Scientist: The target is the bacterial UPF0434 protein IP80_09120, and the binder is an antibody Fv.

Target sequence: MSLDHRLIDLLVCPVCKGPLEMHRDAEQRPTALVCPADRLAFPLRDGIPVMLESEARPLDGPAAA

Starting binder: VH: QVQLLQSGAELVRPGSSVKISCKASGYTFTDYNIHWVKQRPGQGLEWIGQINLRLDRTHYNGNFRDKATLTADKSSSTAYMHLSSLTSEDSAVYFCARLNRRRLALDYWGQGTLVTVSA VL: DIQMTQSPASLSVSVGETVTITCRASENISKRLIWYQQKQGKSPQLLVYAADNLADGVPSRFSGSGSGTQYSLKINSLQSEDFGSYYCQHVYLGIITFGAGTKLEIK

Where is the site?

Colleague: It spans short strands and loops, mainly around target residues Val15 to His23, Pro36 to Leu40 and Pro58 to Pro62. Binder residues carry H: or L: for the heavy or light chain, numbered sequentially along each, and unprefixed residues are the target's. All structures and binding outcomes here are computed, with no experiment behind them.

Scientist: After H:Arg54 to Ala, in CDR-H2, how well does it bind?

Colleague: Probably about as well as before. Arginine rests against Val15, while alanine only grazes it, so that contact seems to matter little. The starting design remains the parent, the best so far, on which each variant is built.

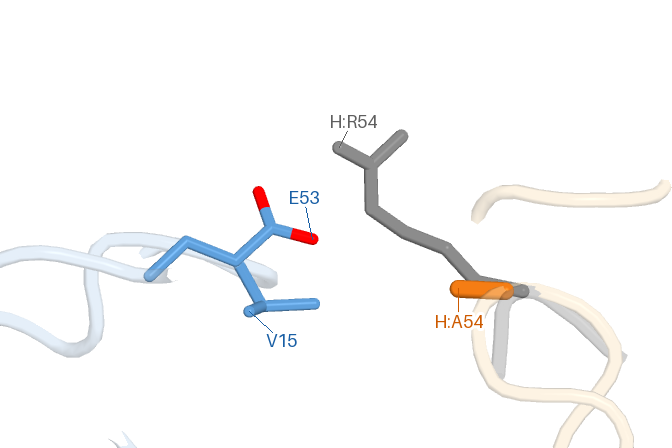
H:Arg54 to Ala near Val15 and Glu53, with the old side chain gray, the new one orange and target residues blue. Each close-up shows one of several predicted models, with close polar atoms joined by dashes; the description keeps to bonds found in a majority of the models.

Scientist: Good or bad for binding: L:Gly94 to Tyr, in CDR-L3?

Colleague: Bad, by prediction. Glycine lightly touches Pro36, and with tyrosine no reliable pose emerges. The loop may lack room for a ring.

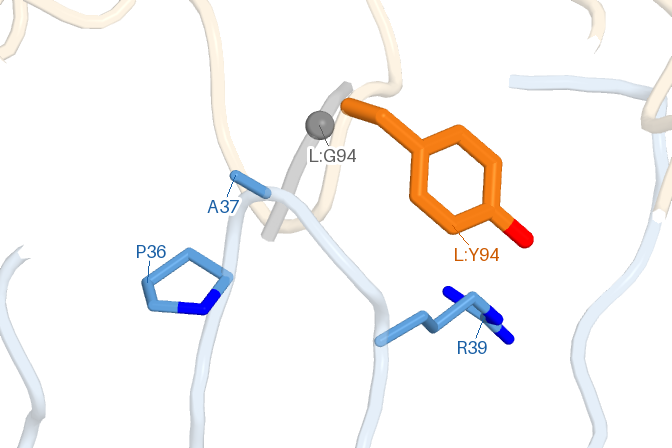
L:Gly94 to Tyr, with Pro36, Ala37 and Arg39.

Scientist: So if I introduce H:Arg54 to Val, does binding go down?

Colleague: No, it is predicted to hold steady. Valine lies against Val15 as arginine does, suggesting the charge is dispensable. The parent keeps arginine.

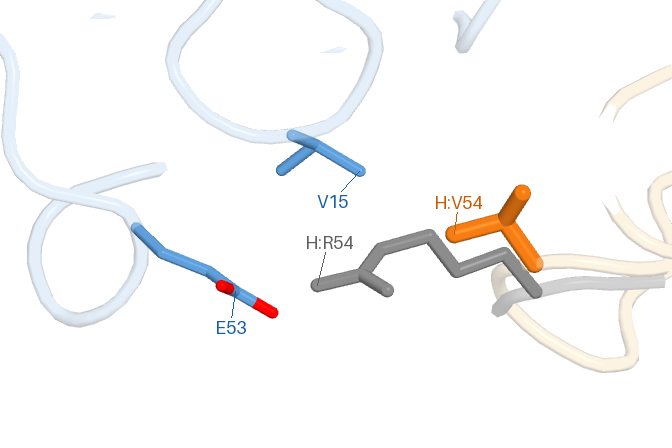
H:Arg54 to Val, with Val15 and Glu53.

Scientist: How does it bind after L:Tyr92 to Thr, in CDR-L3?

Colleague: Probably much as before. Tyrosine has no consistent target contact in this parent, and threonine just brushes Glu21, so little is lost or gained. Tyrosine stays.

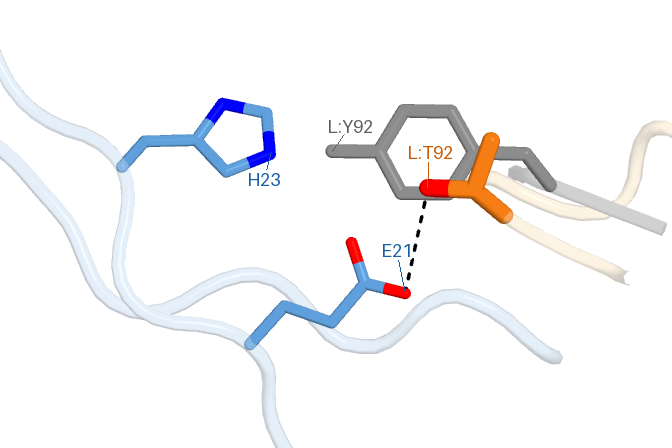
L:Tyr92 to Thr, with Glu21 and His23.

Scientist: Is L:Leu93 to Gly, next door, good or bad?

Colleague: Very good, with a large predicted gain. Leucine packs against His23 and Leu59, and its backbone hydrogen-bonds to Arg39. Glycine gives up the packing but makes backbone bonds to both Arg39 and Glu21. L:Tyr92 now meets His23, L:Arg32 bonds to the Leu20 backbone and H:His59 reaches Pro62, while H:Arg54 and H:Leu55 leave Val15. Removing the side chain probably lets the loop settle closer to the target's strands. This becomes the parent.

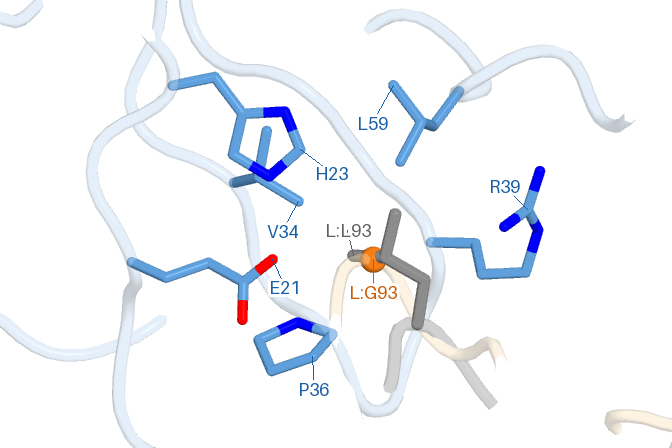
L:Leu93 to Gly, with Glu21, His23, Pro36, Arg39 and Leu59.

Scientist: Does binding drop with H:Leu55 to Ile, in CDR-H2?

Colleague: Yes, it is expected to. Leucine sits against Asp38 and Leu40, whereas isoleucine only skims Val15 and Asp38. H:His59 also trades Pro62 for a hydrogen bond to Asp60. Branching nearer the backbone may suit this surface poorly, so leucine stays.

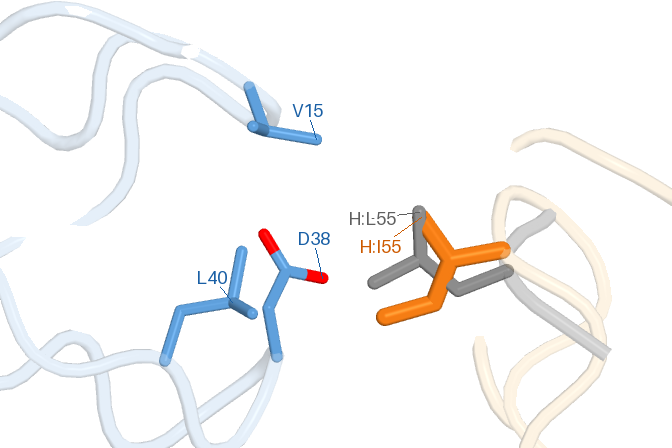
H:Leu55 to Ile, with Val15, Asp38 and Leu40.

Scientist: After H:Asn52 to Gly, in the same loop, how well does it bind?

Colleague: Probably less well. Asparagine hydrogen-bonds to Asp38, and glycine makes no lasting contact. H:Leu55 loses Asp38 too, and H:His59 loses Pro62, despite new packing on Val15 and Ala37 elsewhere. The amide seems to anchor this loop, and it is retained.

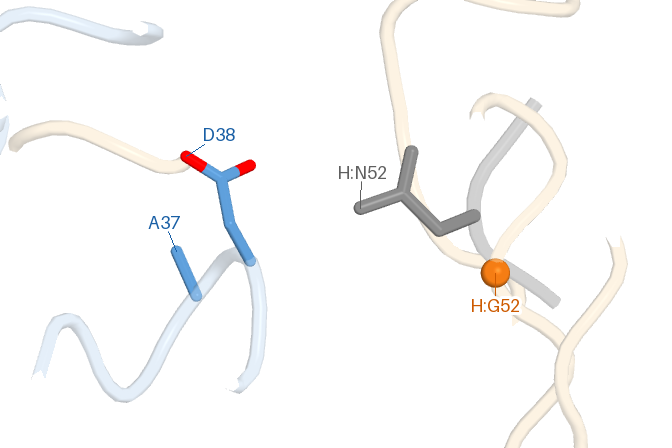
H:Asn52 to Gly, with Ala37 and Asp38.

Scientist: Good or bad: H:His59 to Glu, also in CDR-H2?

Colleague: Very bad in the predictions. Histidine packs against Arg39, Gly61 and Pro62. Glutamate keeps only Arg39, although it adds a salt bridge there. That pair may not repay the lost ring packing and the cost of shielding a charge from water. Histidine stays.

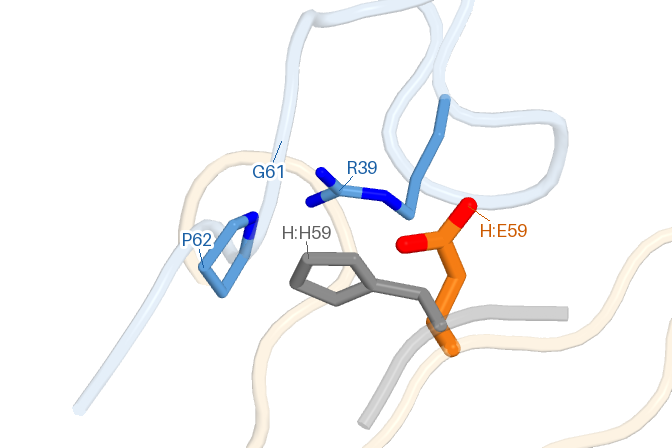
H:His59 to Glu, with Arg39, Gly61 and Pro62.

Scientist: If I introduce L:Tyr92 to Asn, does binding go down?

Colleague: Yes, modelled binding drops. In this parent, tyrosine lies against Glu21 and His23 and hydrogen-bonds to His23. Asparagine hardly reaches either, and the salt bridge from L:Arg32 to Glu21 disappears. With the loop reseated, reach seems to matter, so tyrosine remains.

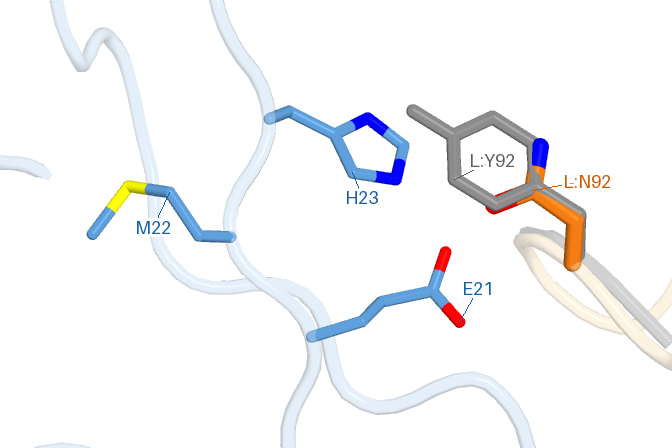
L:Tyr92 to Asn, with Glu21, Met22 and His23.

Scientist: How well does it bind after L:Gly94 to Thr?

Colleague: Probably far less well. Glycine now shares a backbone-to-backbone hydrogen bond with Pro36, and the threonine variant has no dependable pose. Even a modest side chain may disturb that close approach. The parent is unchanged.

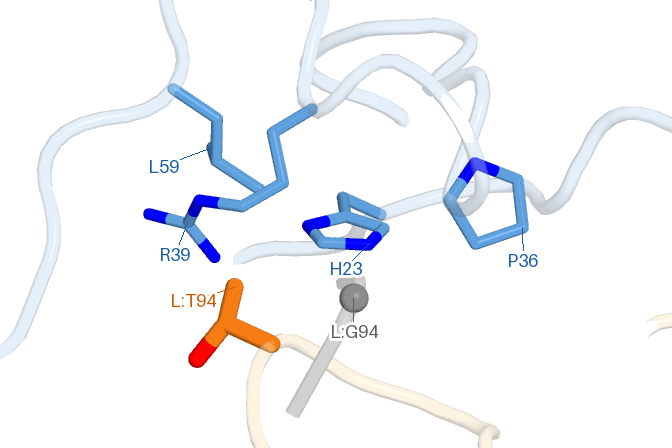
L:Gly94 to Thr, laid onto the parent's pose, with His23, Pro36, Arg39 and Leu59.

Scientist: Is H:Leu104 to Trp, in CDR-H3, good or bad?

Colleague: Bad for predicted binding. Leucine covers Pro19 and Pro36, but tryptophan covers only Pro19. H:Leu99 loses Ala37 and L:Arg32 loses its bond to Leu20, though H:Asn52 gains one to the Ala37 backbone. The larger ring likely displaces its neighbours, and leucine is kept.

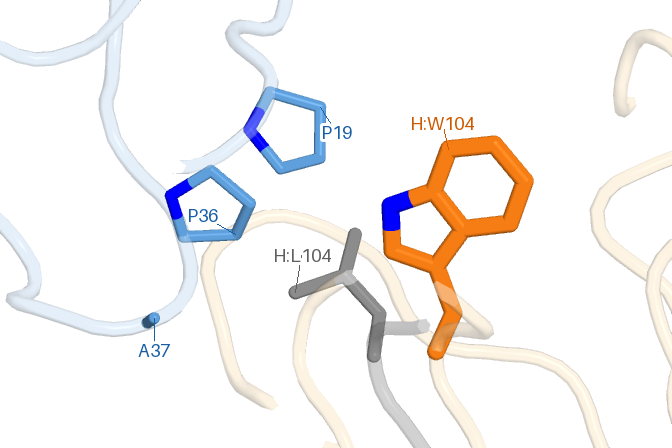
H:Leu104 to Trp, with Pro19, Pro36 and Ala37.

Scientist: Does L:Ile95 to Glu, in CDR-L3, lower binding?

Colleague: No, predicted binding goes up. Both side chains only graze Arg39, and H:His59 loses its Pro62 packing, so the contacts don't explain the gain. An acid near arginine could help at a distance, but no salt bridge appears. This variant is the new parent.

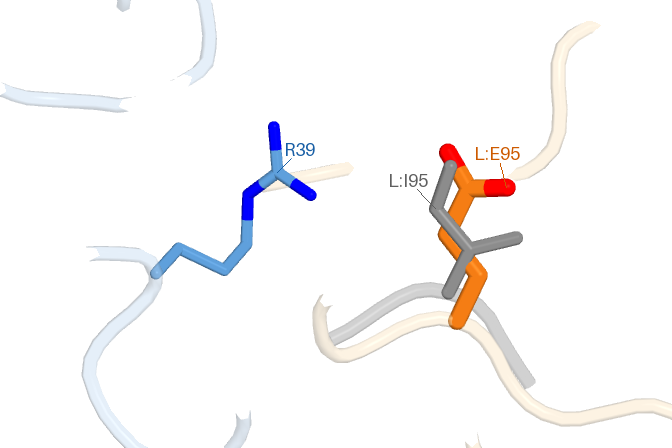
L:Ile95 to Glu, with Arg39.

Scientist: After L:Gly94 to Arg, how well does it bind?

Colleague: Probably much worse. Glycine's backbone bonds to Pro36, whereas arginine leaves the pose unresolved. Since aromatic, small polar and charged replacements all do this, the position likely needs glycine's size or backbone freedom. Glycine stays.

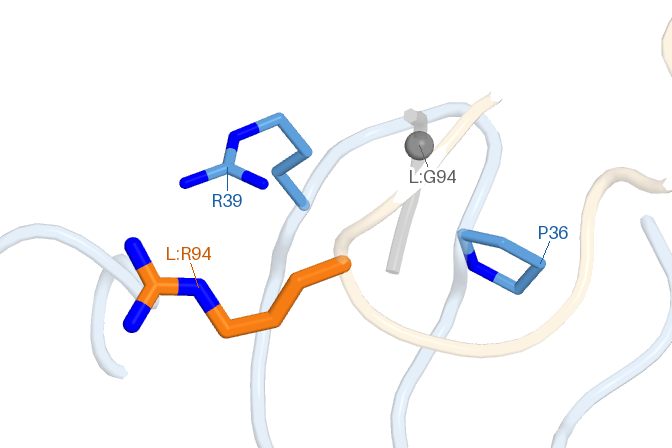
L:Gly94 to Arg, laid onto the parent's pose, with Pro36 and Arg39.

Scientist: Good or bad: L:Tyr92 to Arg?

Colleague: Neither, as modelled. Tyrosine's packing on Glu21 and His23 gives way to a salt bridge with Glu21, apparently an even exchange. Tyrosine is retained.

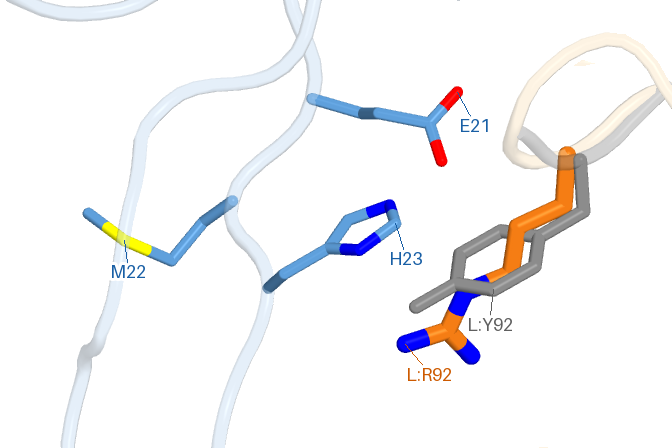
L:Tyr92 to Arg, with Glu21, Met22 and His23.

Scientist: So if I introduce L:Gly93 to Leu, does binding go down?

Colleague: Yes, it is predicted to fall sharply. Restoring leucine keeps the backbone bond to Arg39 but loses the one to Glu21. L:Tyr92 comes off Glu21 and His23, and H:Arg54 returns to Val15. This supports the idea that leucine props the loop away, so glycine remains.

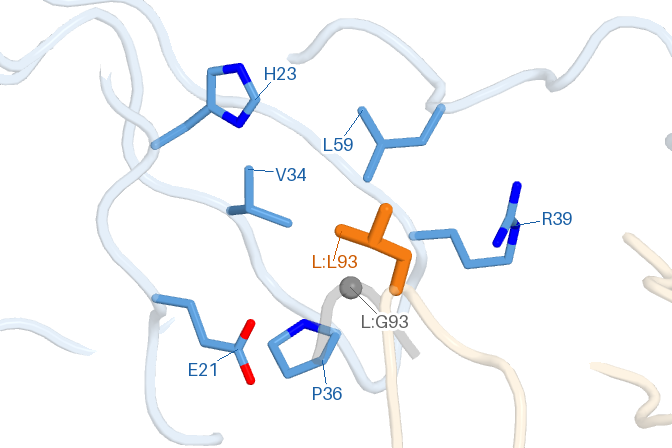
L:Gly93 to Leu, with Glu21, His23, Pro36, Arg39 and Leu59.

Scientist: How does it bind after L:Tyr92 to Glu?

Colleague: Probably less well. The packing on Glu21 and His23 goes, and a negative charge lands beside Glu21. Repulsion is plausible, given that arginine is tolerated here. The substitution is dropped.

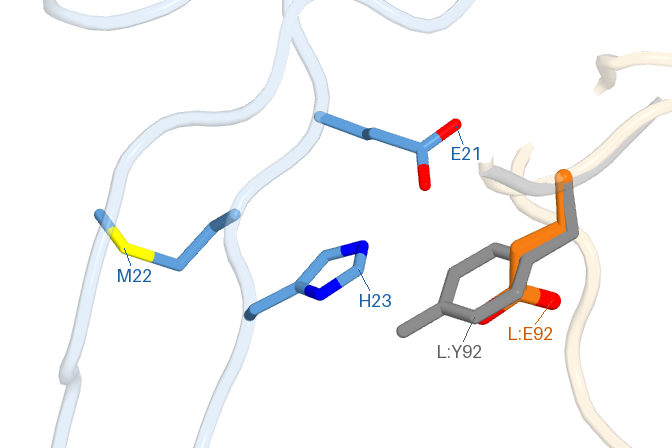
L:Tyr92 to Glu, with Glu21, Met22 and His23.

Scientist: Is H:Arg101 to Lys, in CDR-H3, good or bad?

Colleague: Good, by prediction. Both pack against Cys16 and Ala37, but lysine adds a salt bridge to Asp38, perhaps because its compact tip fits better. H:Arg102 also comes to rest on Lys17, despite their like charges. Lysine is carried forward.

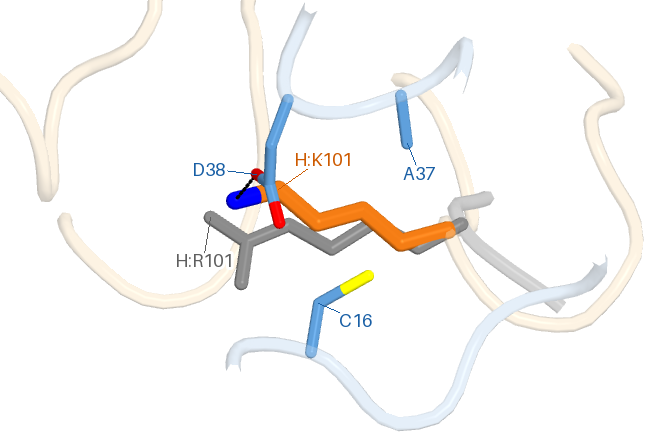
H:Arg101 to Lys, with Cys16, Ala37 and Asp38.

Scientist: Which design is best overall?

Colleague: That one, combining L:Leu93 to Gly, L:Ile95 to Glu and H:Arg101 to Lys. It has a confidently modelled interface and is predicted to bind far better than the start.

Final binder: VH: QVQLLQSGAELVRPGSSVKISCKASGYTFTDYNIHWVKQRPGQGLEWIGQINLRLDRTHYNGNFRDKATLTADKSSSTAYMHLSSLTSEDSAVYFCARLNKRRLALDYWGQGTLVTVSA VL: DIQMTQSPASLSVSVGETVTITCRASENISKRLIWYQQKQGKSPQLLVYAADNLADGVPSRFSGSGSGTQYSLKINSLQSEDFGSYYCQHVYGGEITFGAGTKLEIK

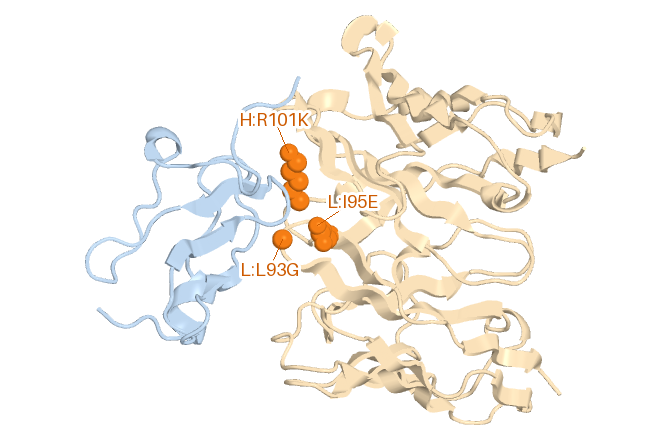
The final complex, with the target pale blue, the binder pale orange and side chains that differ from the start as orange spheres.

Scientist: What does this target want from a binder?

Colleague: The predictions favor a CDR-L3 that brings its backbone close, with L:Gly93 bonding to Glu21 and Arg39 and L:Gly94 beside Pro36. Near Glu21, they favor a long aromatic or positive side chain at L:92, alongside the L:Arg32 salt bridge. Glutamate is preferred to isoleucine at L:95, for unclear reasons.

In the heavy chain, they favor H:Asn52 and H:Lys101 as polar partners for Asp38, and H:His59 against Arg39 and Asp60. Leucines suit H:55, over Asp38 and Leu40, and H:104, over Pro19, Pro36 and Ala37. H:Asn33 and H:Leu99 hold Ala37, though neither is varied, and H:54 looks tolerant.

They argue against side chains at L:93 and L:94, asparagine at L:92, acids at L:92 or H:59, losing the amide at H:52, and isoleucine at H:55 or tryptophan at H:104.